User: The target is a putative MarR-family transcriptional regulator from bacteria.

Target sequence: MHAPAHPGEFITETYLEELGLSGRQLAAALGVAPSTVSRLLRGDSGVTGEMAVRLSAALGTSPELWMNMQKNYDLWEASQRVDVTQVHALWRAPGAEGSPDSPDSRITGGAS

Starting minibinder: SEKVKKELRQLLEDVLNKIAERAKEEGNPKKVKVRLKAVKKILERIEEEGVDLSRIISKAEALLQL

A model of the two together, with the target as the first chain:
Amino acid sequence: MHAPAHPGEFITETYLEELGLSGRQLAAALGVAPSTVSRLLRGDSGVTGEMAVRLSAALGTSPELWMNMQKNYDLWEASQRVDVTQVHALWRAPGAEGSPDSPDSRITGGAS
Amino acid sequence: SEKVKKELRQLLEDVLNKIAERAKEEGNPKKVKVRLKAVKKILERIEEEGVDLSRIISKAEALLQL
Repeated sequence: MHAPAHPGEFITETYLEELGLSGRQLAAALGVAPSTVSRLLRGDSGVTGEMAVRLSAALGTSPELWMNMQKNYDLWEASQRVDVTQVHALWRAPGAEGSPDSPDSRITGGAS
Repeated sequence: SEKVKKELRQLLEDVLNKIAERAKEEGNPKKVKVRLKAVKKILERIEEEGVDLSRIISKAEALLQL
């Protein structure tokens, strides 16, 4: 599974490249320092709630668009770092585990 | 949410349409293909996150065949 798109990469490819905008022009529009935008565009920082509001106002999106993209990236990054074999399940959510498809689950996978 | 997914689909389709229009105006196929490939990579990564972009990705592929 590949890394989800980082919000900075998305901004670069869908706004900066398409509108011919620089990171400095974006920073001016957002009312933040150029270094703040530089870190975001490089993937060295993420989108906070405050930044999501600024981006939504500047780029004409919902703030939820940015927060959802950041959430997906953060969950992926954590999944690469956290070793869950050292985590013990205290509760099995209903329907979270795969049910056996049949009494002999090794025969039919239906893998394509 | 579905609202965010719909917003994202519309935004990405608009980006692809702008690239296609520039291709007609500039007549520089190498520059257009570079942009199409970059945007297509973003489309594919977002689709893996659970946003249906199959129609938009197909459109990008069709443009790359020109």

Expert: All structures and binding effects discussed here are computed, and none is measured.

User: The first variant is Lys18Arg, in the binder's first helix, where the lysine has no steady contact with the target. How does it fare?

Expert: The calculation favors it over the starting design, so it becomes the template. The arginine just brushes the target's Glu18, and its longer reach may bring positive charge closer to that acid.

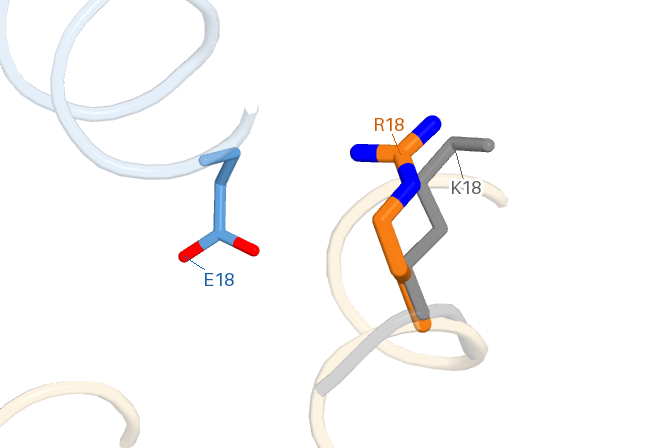
Lys18Arg beside the target's Glu18, with the old side chain gray, the new one orange and target residues blue. The close-ups each come from a single predicted structure, whose polar contacts are dashed; the text counts only contacts that most of the models share.

User: In the binder's second helix, Glu48 hydrogen-bonds to the target's His2 and rests against it. What does Glu48Ser do?

Expert: The calculation rates it about level with the template, which stays. Serine only grazes His2, and the binder's Arg45 loses its hydrogen bond to the backbone of the target's Ala3. Neither contact seems to count for much.

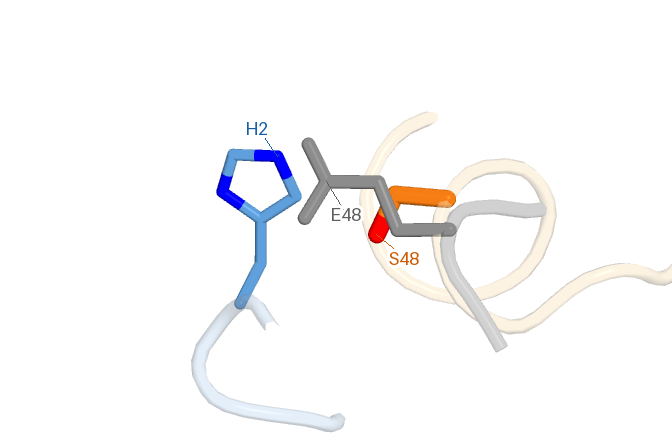
Glu48Ser with the target's His2.

User: And Glu48Ala, at that same contact with His2?

Expert: It is neither favored nor disfavored, and the template keeps Glu48. Alanine makes no lasting target contact, which suggests that this bond to a loop near the target's N-terminus is dispensable.

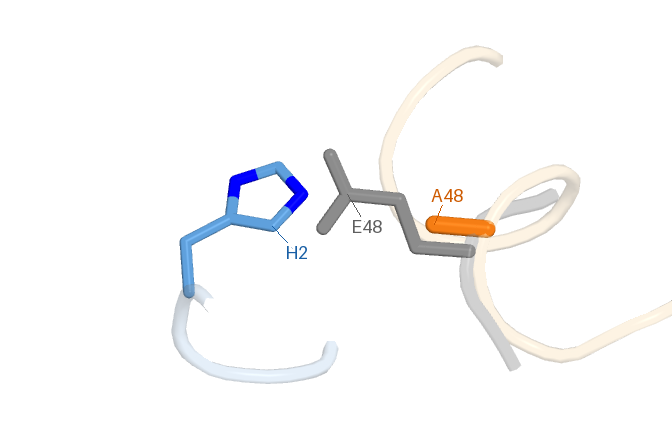
Glu48Ala with the target's His2.

User: Ile46, also in the second helix, lies against the target's Phe10. What about Ile46Val?

Expert: This edit is favored by the calculation and joins Lys18Arg in the template. Valine, one carbon smaller, touches Phe10 only lightly, so the contacts don't explain the gain. It may simply leave the ring more room among the surrounding binder side chains.

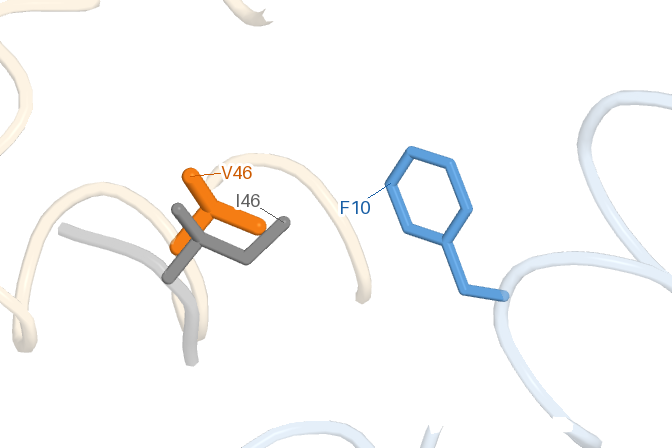
Ile46Val with the target's Phe10.

User: The binder's Arg45 forms a salt bridge with the target's Glu9, leans on Ala5 and hydrogen-bonds to the backbone of Ala3 and Pro4. What happens with Arg45Glu?

Expert: The calculation strongly disfavors it. Glutamate still meets Ala5, but loses the backbone bonds and puts a negative charge beside Glu9, a repulsion that probably drives the result. The binder's Lys41 picks up a salt bridge to Glu9 and its Val15 reaches the target's Leu19, while its Glu7 comes away from the target's Leu65.

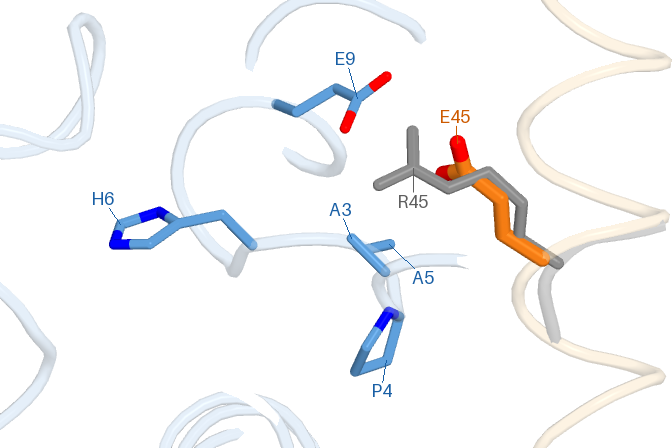
Arg45Glu with the target's Ala3, Pro4, Ala5, His6 and Glu9.

User: Earlier in that helix, Arg35 makes salt bridges to the target's Glu13 and Glu18, hydrogen-bonds to the Glu13 backbone and lies along Glu17. How does Arg35Lys compare?

Expert: It is disfavored relative to the template. Lysine keeps the backbone bond and pairs with all three glutamates, so the contacts offer no clear cause. Arginine's broad, flat guanidinium group may fit this acidic cluster better than a compact amine does.

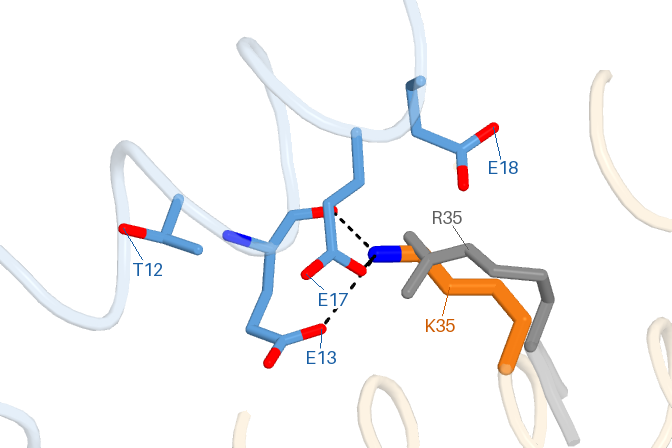
Arg35Lys with the target's Thr12, Glu13, Glu17 and Glu18.

User: What about Arg35Gln, facing the same glutamates?

Expert: The calculation disfavors this too, and Arg35 stays. Shorter and uncharged, glutamine only skims Glu17 and Glu18, without the salt bridges or backbone bond. Taken with the lysine variant, this suggests that arginine offers both a useful charge and a suitable shape.

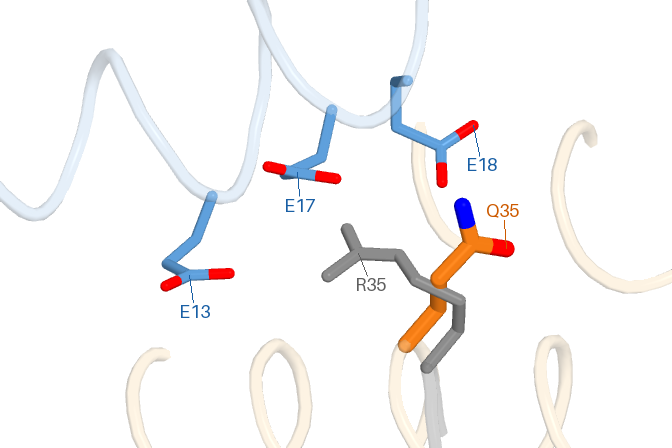
Arg35Gln with the target's Glu13, Glu17 and Glu18.

User: In the binder's first helix, Glu7 sits against the target's Thr61, Ser62 and Leu65, hydrogen-bonding to both the side chain and backbone of Ser62. What does Glu7Thr give?

Expert: A variant heavily disfavored by the calculation. No reliable binding arrangement emerges, so its contacts can't be described. Threonine is probably too short to replace a carboxylate that holds Ser62 just before a target helix begins.

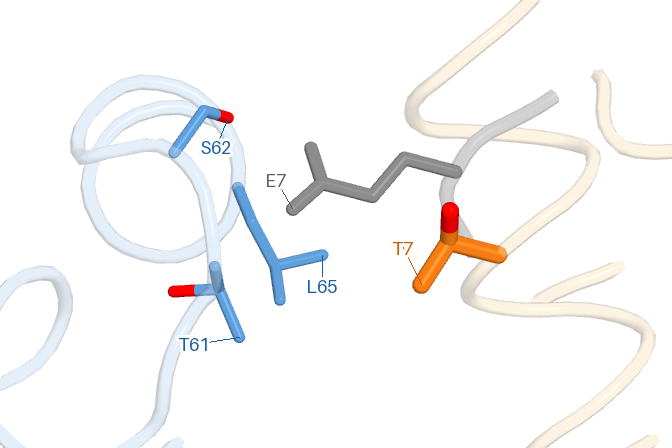
Glu7Thr with the target's Thr61, Ser62 and Leu65.

User: Nearby, the binder's Val4 rests on the target's Glu64 and Leu65. How does Val4Ile do?

Expert: The calculation sees little difference, and the template retains valine. Isoleucine keeps Glu64 and trades Leu65 for Asn68, apparently an even exchange for a similar branched, nonpolar side chain.

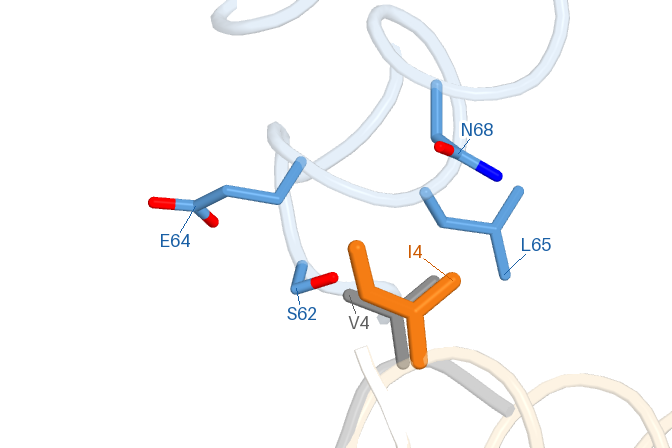
Val4Ile with the target's Ser62, Glu64, Leu65 and Asn68.

User: Ile42, in the binder's second helix, nestles against the target's Glu9, Phe10 and Glu13. What is the result of Ile42Lys?

Expert: It is sharply disfavored. Lysine still touches Glu13, but leaves Glu9 and Phe10 and forms salt bridges with Glu17 and Glu18. The binder's Arg22 loses its bridge to Glu18 and its Arg35 loses its bonds to Glu13, while its Val15 and Arg18 gain contact with the target's Leu19. The new charge pairs likely cannot repay the lost nonpolar cover on Phe10 and the disturbed arginines.

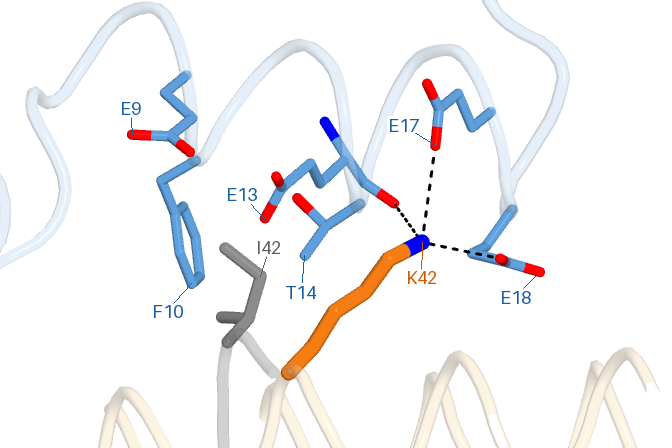
Ile42Lys with the target's Glu9, Phe10, Glu13, Thr14, Glu17 and Glu18.

User: Arg22, in the binder's first helix, has a salt bridge to the target's Glu18. What about Arg22Asp?

Expert: The calculation comes down strongly against it and cannot place the binder with confidence. A plausible cause is that an attraction to Glu18 gives way to a negative charge facing an acidic patch.

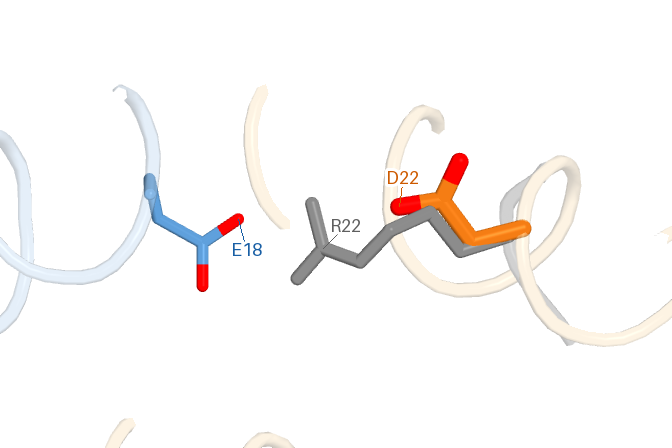
Arg22Asp laid onto the template's pose, with the target's Glu18.

User: Back at the binder's Val4, which touches the target's Glu64 and Leu65, what does Val4Ala do?

Expert: Alanine is greatly disfavored, and the modelled complex is too uncertain to read contacts from. Since isoleucine is tolerated, this position seems to need more nonpolar bulk than a single methyl group supplies.

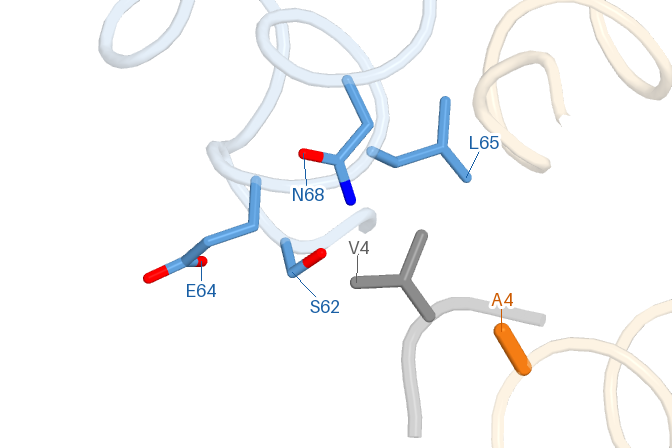
Val4Ala laid onto the template's pose, with the target's Ser62, Glu64, Leu65 and Asn68.

User: And Glu7Leu, replacing the glutamate that bonds to the target's Ser62 and touches Thr61 and Leu65?

Expert: Here too the calculation strongly disfavors the edit and finds no dependable placement. Leucine has bulk but its side chain cannot hydrogen-bond, which points to the Ser62 bonds as an important part of what glutamate provides.

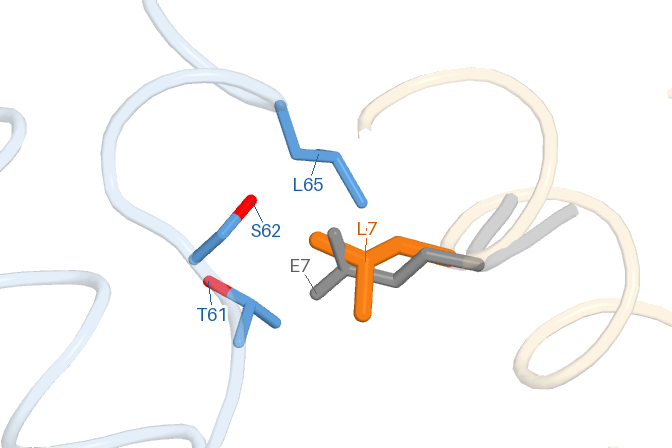
Glu7Leu laid onto the template's pose, with the target's Thr61, Ser62 and Leu65.

User: Leu12, in the binder's first helix, presses on the target's Phe10. How does Leu12Glu fare?

Expert: It is disfavored by a wide margin. Glutamate holds no steady target contact, and the binder's Glu7 and Glu48 let go of the target's Leu65 and His2, respectively. The binder's Arg22, Arg35 and Val39 add contacts with the target's Glu18. A charge probably suits the nonpolar pocket around Phe10 poorly, shifting the whole interface.

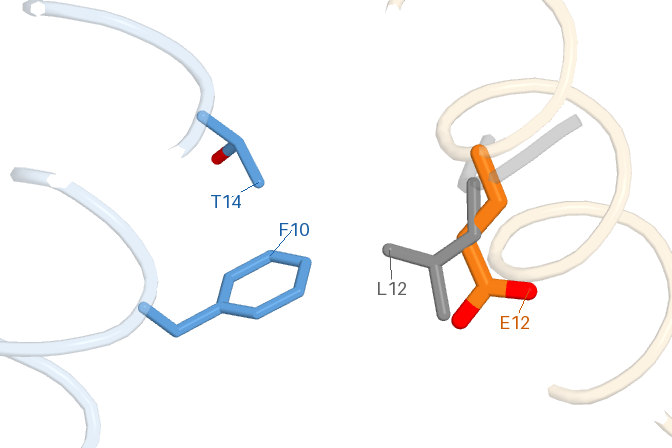
Leu12Glu with the target's Phe10 and Thr14.

User: What does Arg22Met do, in place of the arginine paired with the target's Glu18?

Expert: The calculation disfavors it, though less than aspartate. Methionine makes no persistent contact with the target. The binder's Arg18 takes up a salt bridge to Glu18, but that seems not to make up for the missing charge.

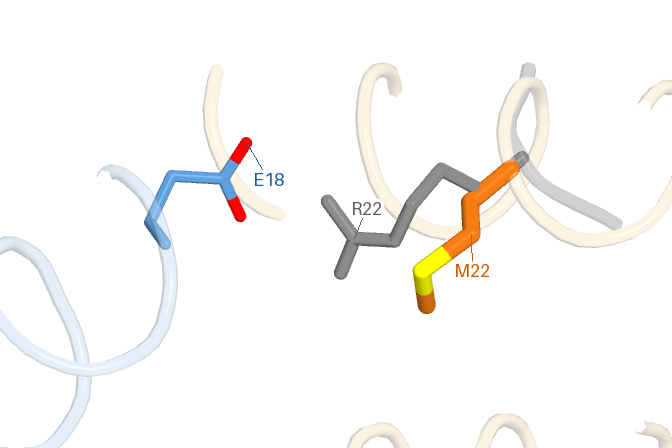
Arg22Met with the target's Glu18.

User: And Arg22Tyr, at that same salt bridge?

Expert: Tyrosine is also disfavored, so the template keeps Arg22. The ring finds no stable partner on the target. These edits fit a simple charge preference opposite Glu18: positive does best, neutral worse and negative worst.

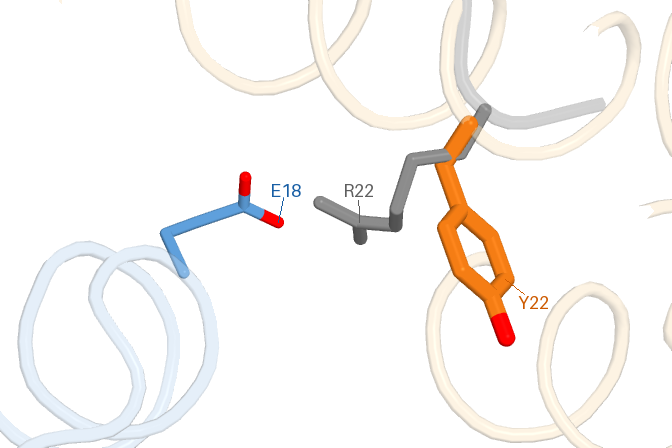
Arg22Tyr with the target's Glu18.

User: What about Glu7Asp, where the binder's glutamate bonds to the target's Ser62 and lies on Thr61 and Leu65?

Expert: It is strongly disfavored by the calculation. Aspartate has the same charge, yet one methylene shorter it hardly reaches Ser62, and the hydrogen bonds and other contacts are gone. The site appears to need both a carboxylate and the length to deliver it.

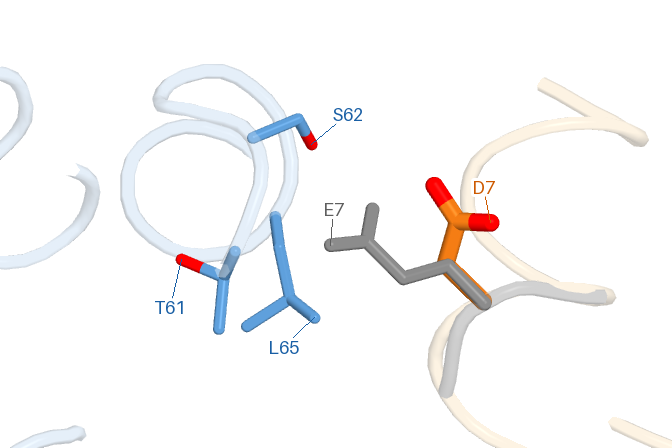
Glu7Asp with the target's Thr61, Ser62 and Leu65.

User: The binder's Arg45 pairs with the target's Glu9, touches Ala5 and bonds to the backbone of Ala3 and Pro4. How does Arg45Tyr come out?

Expert: The calculation favors the template over it. Tyrosine settles against His2 and Ala5 but makes neither the salt bridge nor the backbone bonds. Its ring contacts are presumably a poor substitute for a positive charge near Glu9.

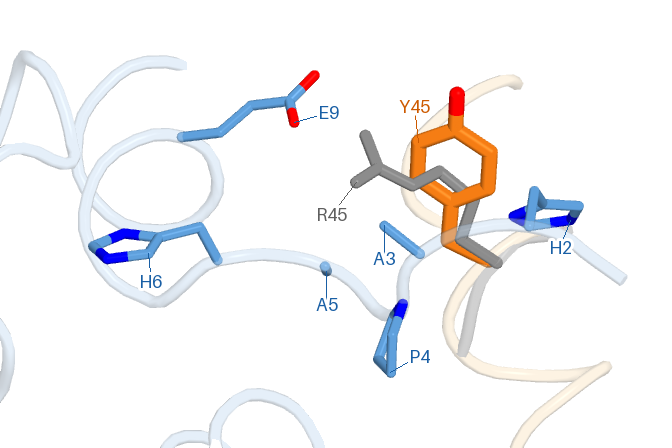
Arg45Tyr with the target's His2, Ala3, Pro4, Ala5, His6 and Glu9.

User: And Arg45Lys, at those same contacts with Glu9 and the Ala3 to Ala5 loop?

Expert: Lysine is favored by the calculation and enters the template. It keeps the Glu9 salt bridge and the Ala5 contact while giving up the backbone bonds, and the binder's Glu48 no longer rests against the target's His2. Charge therefore seems to matter more here than those bonds, though the contacts don't show why lysine beats arginine.

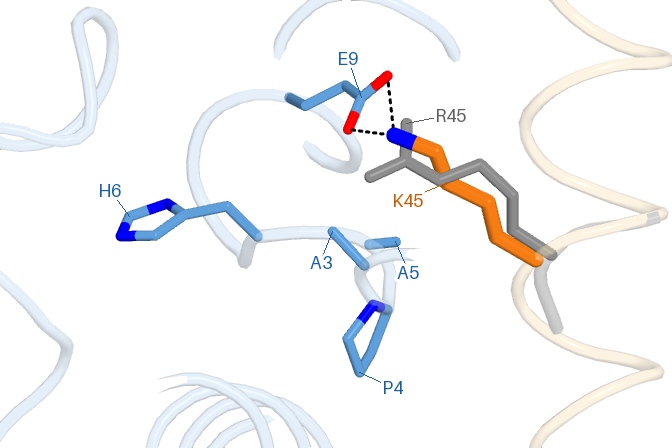
Arg45Lys with the target's Ala3, Pro4, Ala5, His6 and Glu9.

User: Which design is best overall?

Expert: Lys18Arg + Arg45Lys + Ile46Val, which the calculation strongly favors over the starting design and whose interface is predicted with confidence.

Final sequence: SEKVKKELRQLLEDVLNRIAERAKEEGNPKKVKVRLKAVKKILEKVEEEGVDLSRIISKAEALLQL

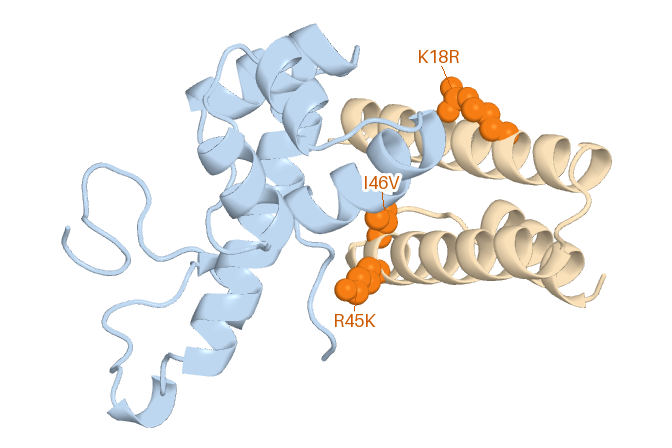
The final complex, with the target pale blue, the binder pale orange and the side chains that differ from the start as orange spheres.

User: What does this target want from a binder?

Expert: The predictions favor nonpolar side chains around the target's Phe10, notably the binder's Leu12 and Ile42, with the smaller valine at 46. The binder's Leu8 and Leu11 also meet that ring, though no variant tests them.

They favor positive charges facing the target's glutamates: binder arginines at 18, 22 and 35 by the Glu13, Glu17 and Glu18 cluster, and lysine at 45 opposite Glu9. Near the target's Ser62 to Leu65, they favor glutamate at binder position 7 to bond with Ser62, and valine or isoleucine at 4. Position 48 tolerates small side chains.

By these predictions, a binder should avoid acids at 22 or 45, charges at 12 or 42, alanine at 4, and shorter or nonpolar replacements at 7. Keeping the charge is not always enough, since lysine at 35 and aspartate at 7 both fall short.